# Mutating a minibinder against a Pseudomonas thioesterase

The starting design is a 68-residue minibinder that lays its fourth strand alongside a strand of a Pseudomonas thioesterase and rests its sheet against a neighboring helix.

Target sequence: MRACSGGGGGSVNLLVRLFWLALRVWCGAPRDVHAVSRLHFRVWPHDLGWRDHLPNYRFMSFFELGRFDFWHASRLPFRRLYRTRLIAAQDVVYLRPIPPLARFSCSTRLLGWDEKYCYFAHEVRCGETLMAVGLVKEVFLRGGRVVSPPQVLQLPAQNVPVMQQWQRLQDELKTLC

Starting binder: DDDDDDEYDELRLMRFRDPQGRPIGVAVLRDPDHPGMYNVFTVRGNDVYIDLMTRRELRRLLRRLANQ

Folding the sequences together gives this model.
Amino acid sequence: MRACSGGGGGSVNLLVRLFWLALRVWCGAPRDVHAVSRLHFRVWPHDLGWRDHLPNYRFMSFFELGRFDFWHASRLPFRRLYRTRLIAAQDVVYLRPIPPLARFSCSTRLLGWDEKYCYFAHEVRCGETLMAVGLVKEVFLRGGRVVSPPQVLQLPAQNVPVMQQWQRLQDELKTLC
Amino acid sequence: DDDDDDEYDELRLMRFRDPQGRPIGVAVLRDPDHPGMYNVFTVRGNDVYIDLMTRRELRRLLRRLANQ
């Protein structure tokens, strides 16, 4: 009779994400891979944990929501071409703390892709002020095997300098171990 | 509490239009973890707004959207 909410205490669950997609399709235009996804949030008390500002670990969740919105607004037939997306690496620069009750936006855009990864930039802003920047690379999987982004996107690889610079840093980090 | 059942105990989807005729989508679901609060998702073009509102704030929003 009364529906149980799919929403748990901390993060947006799968069911809510599916309704989000339906609402987006119902009321938004389809977007290509070059469009920017923009989400708007407020810092709520339950987001703070034991701190007086938005905790750093929460940014990863907002980035994930941004990529969720990005991919679903593109309306690619993702279930036919791949089953899952995994984060292969992410990096965040935290510039300013976001105080309680502040409104902020998370912008997500696809910077480029090579034969293995898609690279995203995330920008977190309060108004015009940049609060954090994220860089994330994802891999597509089907049946436990990597599916290349040019195959999924049906577009040739698009490289930008940061992709190679970031890969070099990761290679150097591995030599430090 | 006046009402044992809340209309937002199930997800409600609503569609409005701005003054230029562009669609605005709103989804509302009562938050079981925060009594008296409602999860509100609003889609305007490329922007998605994710909010947690009191019933009063929600009524104000919906009235504003209905009167555009």

Binder V48 and I50 make backbone hydrogen bonds along target R38 to H40 and pack on target W20 and L39. Binder D47 and D51 form salt bridges with target R38 and R103, respectively, while binder L11, F41 and V43 cover the helix.

All structures and outcomes here come from prediction, and no binding has been measured. Each design mutates the binder and is compared with the reference, the best design so far.

## L to I at position 29, Y to K at position 49

The calculation strongly disfavors this pair and cannot place the binder reliably. L29 has no stable contact to lose, whereas Y49 lies against target H40. Replacing that ring with a flexible cation is the likelier cause, though untested alone.

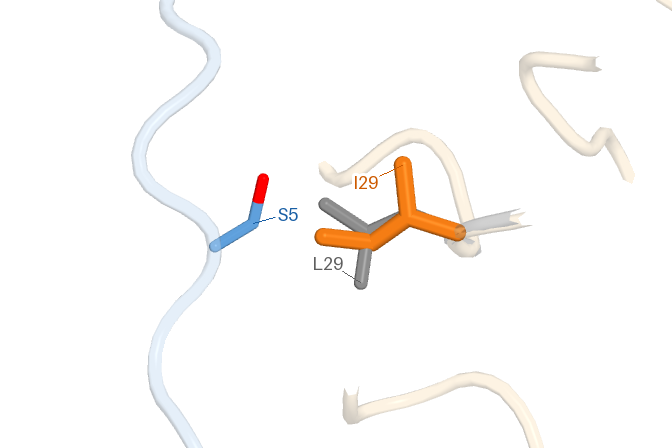
L to I at position 29 near target S5, overlaid on the earlier pose, with the old side chain gray, the new one orange and target residues blue. The close-ups each come from a single predicted structure, whose polar contacts are dashed; some don't hold up in repeat predictions, and the text doesn't count them.

## E to K at position 10, G to Y at position 25

Computed binding is essentially unchanged. K10 finds no lasting partner, and Y25 packs on target C27, which glycine only grazes. The binder shifts, bringing its M37 onto target W44 but its I50 off target W20, so gains and losses may cancel.

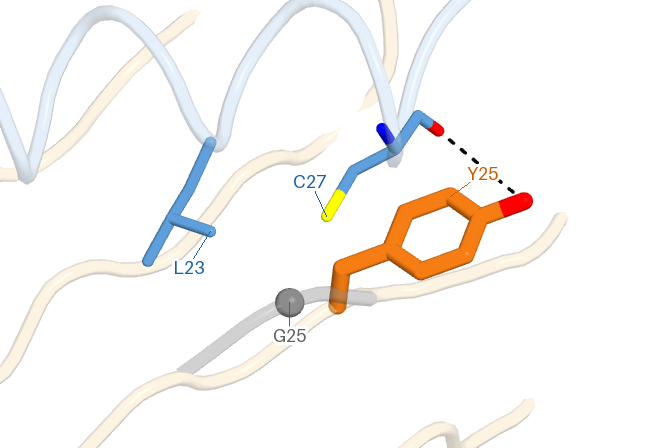
G to Y at position 25, with target L23 and C27.

## R to E at position 15, H to R at position 34

The modelled interface deteriorates. The new residues keep the old partners, target W26 and H46, but the binder moves. Its L11 trades target F19 for L18 and L21, and its F41 leaves target V16 and W20, plausibly a costly loss of hydrophobic packing.

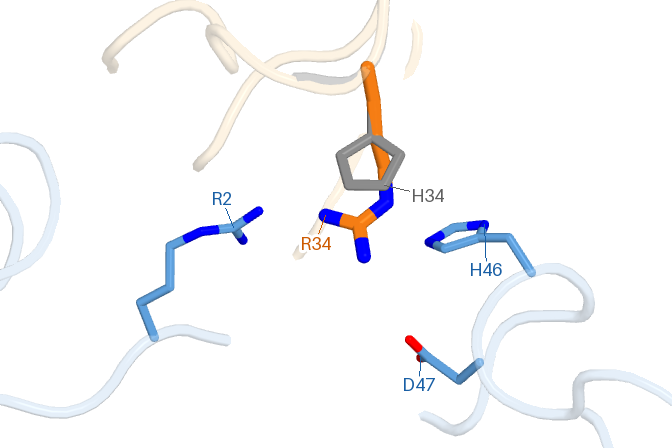
H to R at position 34, with target R2, H46 and D47 and the old binder overlaid on the new pose.

## G to R at position 45, D to Y at position 47

Computed binding drops sharply, and no dependable pose emerges. Tyrosine cannot reproduce D47's salt bridge to target R38. G45 hydrogen-bonds through its backbone to target R24, so arginine here may strain the loop or meet a like charge.

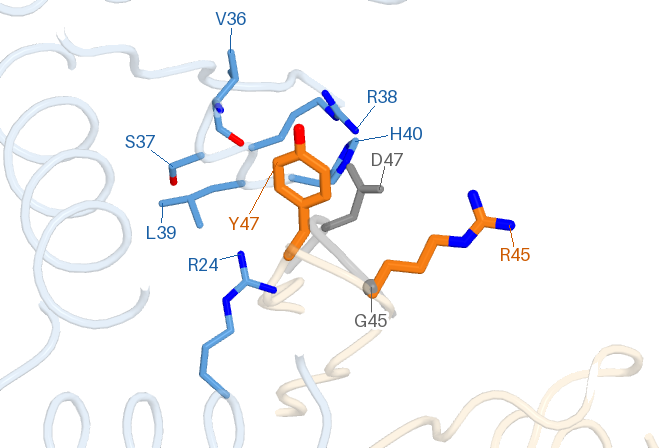
G to R at position 45 and D to Y at position 47, overlaid on the earlier pose, with target R24, R38 and H40.

## M to F at position 14, V to E at position 48

This design is heavily disfavored by the calculation, its placement uncertain. M14 only brushes target W26, but V48 sits against target W20 and L39. Burying a carboxylate among those nonpolar groups is probably the larger penalty.

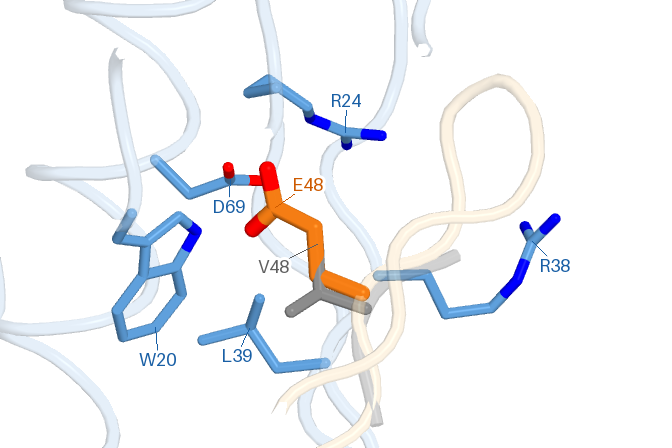
V to E at position 48, overlaid on the earlier pose, with target W20, R24 and L39.

## L to Q at position 29, P to S at position 32

The calculation has no real preference. Neither original residue holds the target steadily, and Q29 merely skims target V16. New contacts from binder L13 to target F19 and binder N46 to the target V36 backbone bring no net benefit.

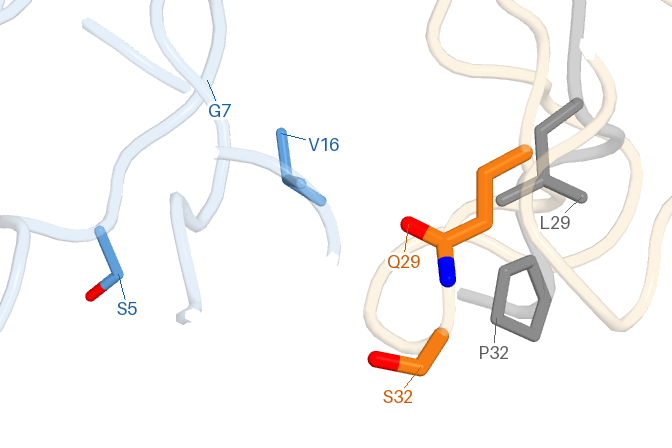
L to Q at position 29 and P to S at position 32, with target S5, G7 and V16.

## F to I at position 41, I to F at position 50

The modelled interface improves, and this design becomes the reference. Binder I41 keeps target V16 and exchanges W20 for L23. F50 retains the backbone bond to target H40 and the packing on target W20, L39 and F41, and also reaches V12. Moving the ring may fill this hydrophobic patch better, though the mutations share the credit.

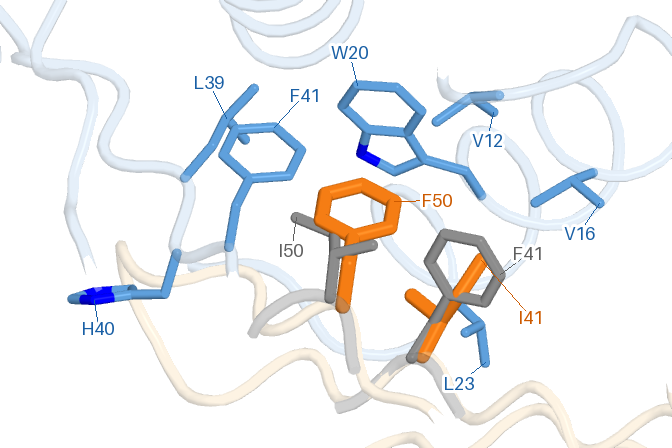
F to I at position 41 and I to F at position 50, with target V12, V16, W20, L23, L39 and F41.

## H to F at position 34, F to I at position 50

Computed binding goes down. F34 loses histidine's faint contact with target H46, isoleucine at 50 no longer reaches target V12, and the pose shifts. This suggests that the ring at 50 matters.

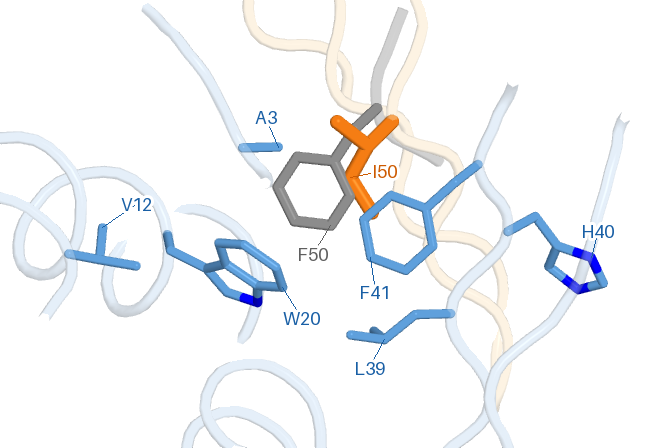
F to I at position 50, with target V12, W20, L39 and F41.

## L to P at position 11, D to N at position 33

The calculation favors this pair, making it the new reference. P11 packs on target F19 as leucine does, and N33 just grazes target R2. Elsewhere, binder L29 gains target L15 and binder I41 gains target W20. Proline may stiffen its loop and help the sheet settle, but the mutated residues' own contacts explain little.

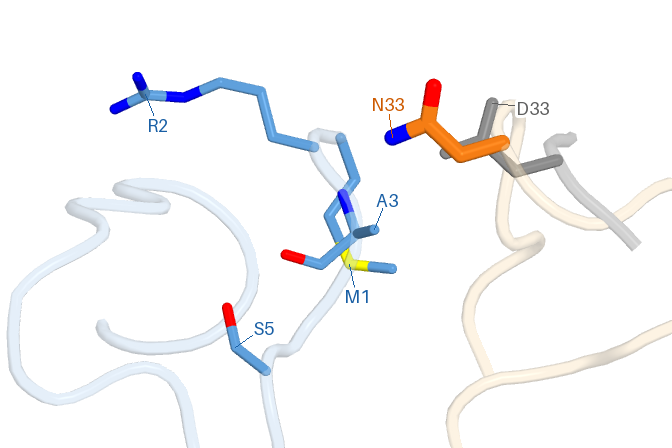
D to N at position 33, with target M1, R2, A3 and S5.

## M to A at position 14, L to F at position 52

Computed binding holds level. Position 14 stays marginal to target W26, while F52 keeps target W44 and adds H46. Extra coverage at this end of the strand apparently buys little.

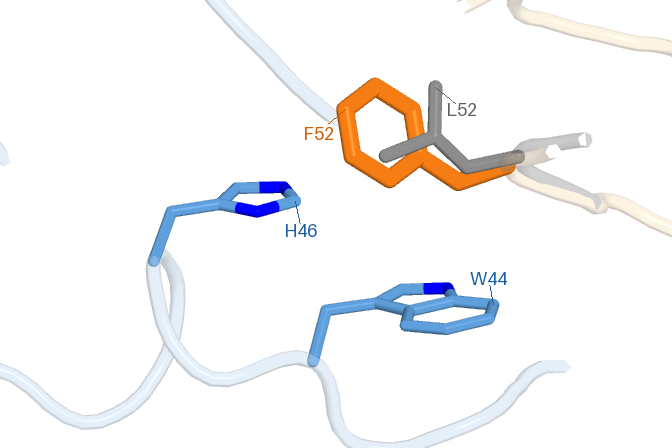
L to F at position 52, with target W44 and H46.

## L to T at position 13, D to E at position 51

This design is disfavored by the calculation. In the reference, L13 spans target F19, L23 and W26, whereas the smaller, polar threonine holds only F19. The binder shifts and its R15 leaves target C27. Since E51 preserves the salt bridge to target R103, lost helix packing is the likelier explanation.

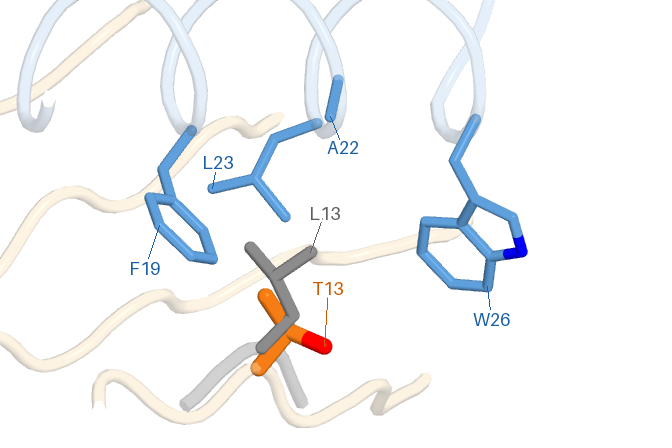
L to T at position 13, with target F19, L23 and W26.

## R to V at position 15, H to D at position 34

The modelled interface is about as good as before. V15 keeps target C27 but lets go of W26, and D34 loses target H46. Both lost contacts seem dispensable.

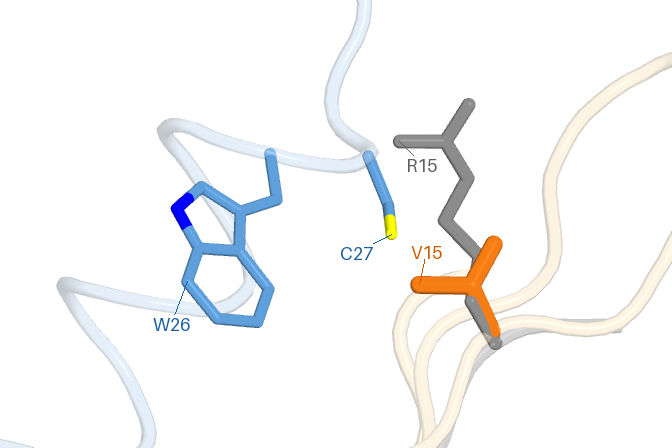
R to V at position 15, with target W26 and C27.

## V to M at position 48, F to L at position 50

Computed binding falls steeply. The backbone pairing survives and M48 extends to target W20 and R24, but L50 loses target W20 and L39, and binder R15 slips off target C27. A longer side chain at 48 seems no substitute for the ring at 50, and may itself crowd the site.

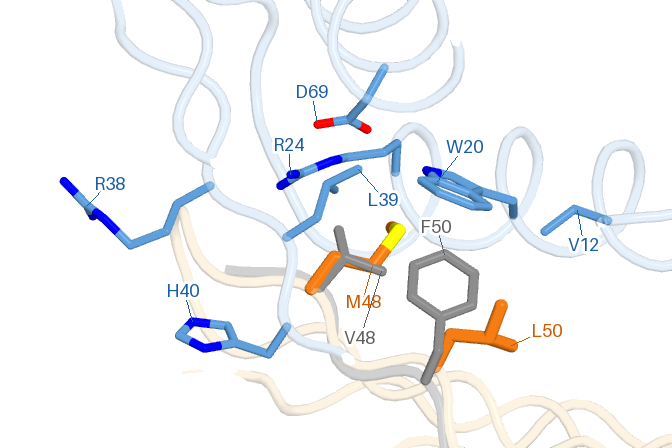
V to M at position 48 and F to L at position 50, with target W20, R24 and L39.

## P to G at position 32, F to Y at position 50

Little changes in computed binding. Position 32 remains clear of the target. Y50 keeps target F41 and trades W20 and L39 for V12, while binder V48 picks up W20. Another aromatic ring appears tolerable here.

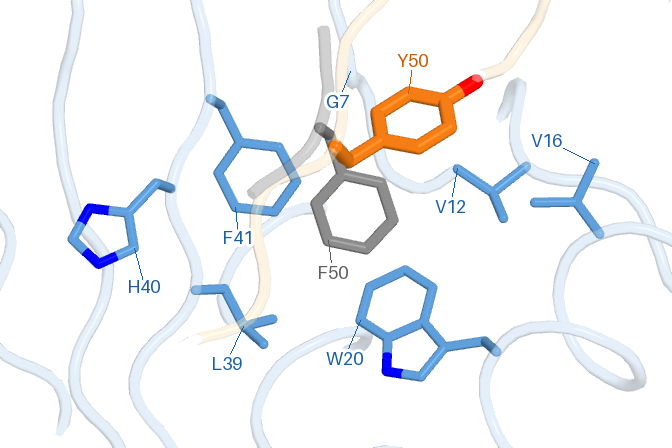
F to Y at position 50, with target V12, W20, L39 and F41.

## P to L at position 11, F to I at position 50

With both starting residues restored, the modelled interface deteriorates. Each keeps its partners, but binder L13, R15 and I41 lose target F19, C27 and L23, respectively. The effect seems to spread across the sheet.

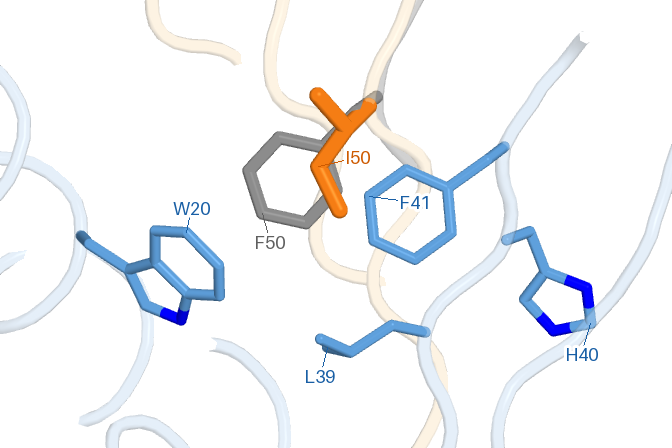
F to I at position 50, with target W20, L39, H40 and F41.

## H to D at position 34, D to Y at position 51

Computed binding declines. D34 swaps target H46 for a salt bridge to target R2, while Y51 only packs on target R103. Since D34 is tolerated in an earlier pairing, losing the charge at 51 is the probable cause.

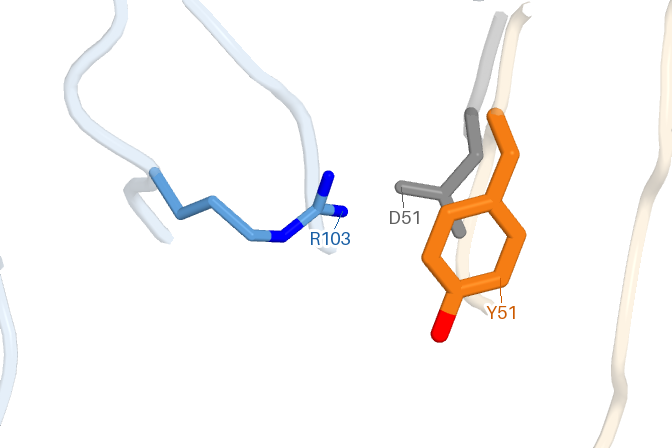
D to Y at position 51, with target R103.

## P to W at position 11, V to Y at position 48

The calculation strongly disfavors this design and finds no trustworthy pose. Bulky rings replace P11, against target F19, and V48, against target L39. Tyrosine may be too large to let the strands pair, though either mutation could be responsible.

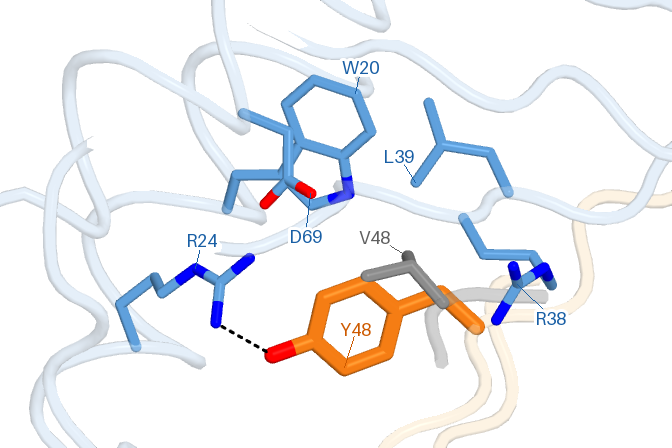
V to Y at position 48, overlaid on the earlier pose, with target W20, R24 and L39.

## V to A at position 43, F to Y at position 50

Computed binding goes down. A43 still touches target L23, and Y50 gives up target L39 for V12. As Y50 is tolerated in its other pairing, alanine's thinner cover of L23 is the likelier cause.

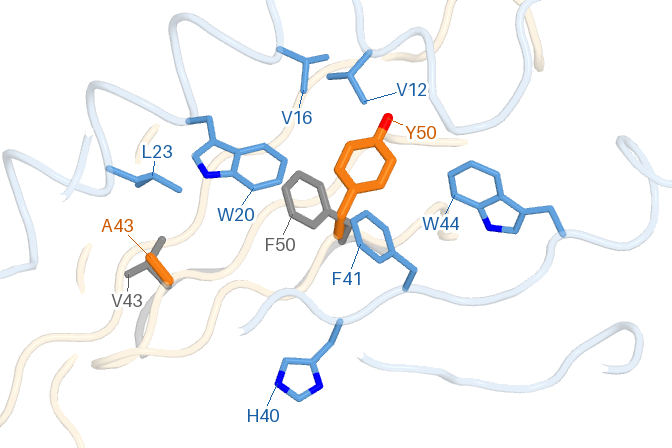
V to A at position 43 and F to Y at position 50, with target V12, W20, L23 and F41.

## What this target wants from a binder

The best design carries L to P at position 11, D to N at 33, F to I at 41 and I to F at 50. Its computed binding is far better than the start's, with a confidently predicted interface.

Final binder: DDDDDDEYDEPRLMRFRDPQGRPIGVAVLRDPNHPGMYNVITVRGNDVYFDLMTRRELRRLLRRLANQ

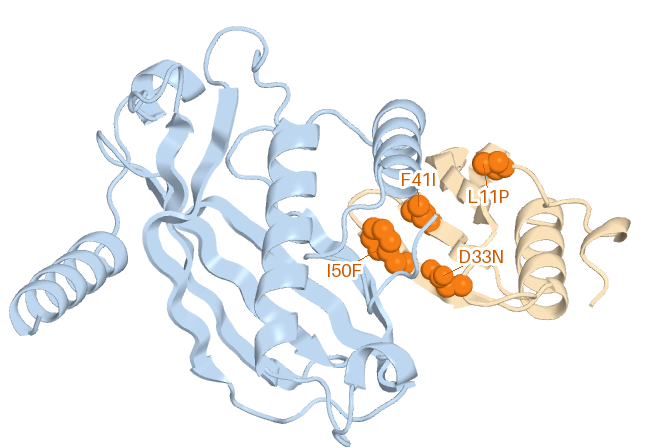
The final complex, with the target pale blue, the binder pale orange and side chains that differ from the start as orange spheres.

The predictions favor a binder strand paired with target R38 to H40, carrying compact valine at 48 and an aromatic residue at 50, with phenylalanine packing on target W20, L39 and F41. Around these, they favor Y49 against target H40 and acidic residues at 47 and 51 facing target R38 and R103. The target helix is best covered by the binder's nonpolar P11, L13, I41 and V43, while binder G45 holds target R24 through its backbone.

Because mutations come in pairs, these preferences are inferences. The calculation argues against charge or bulk at 48, aliphatic residues at 50, smaller side chains at 13 or 43, and loss of either acid. Binder positions 14, 32 and 52 appear more forgiving.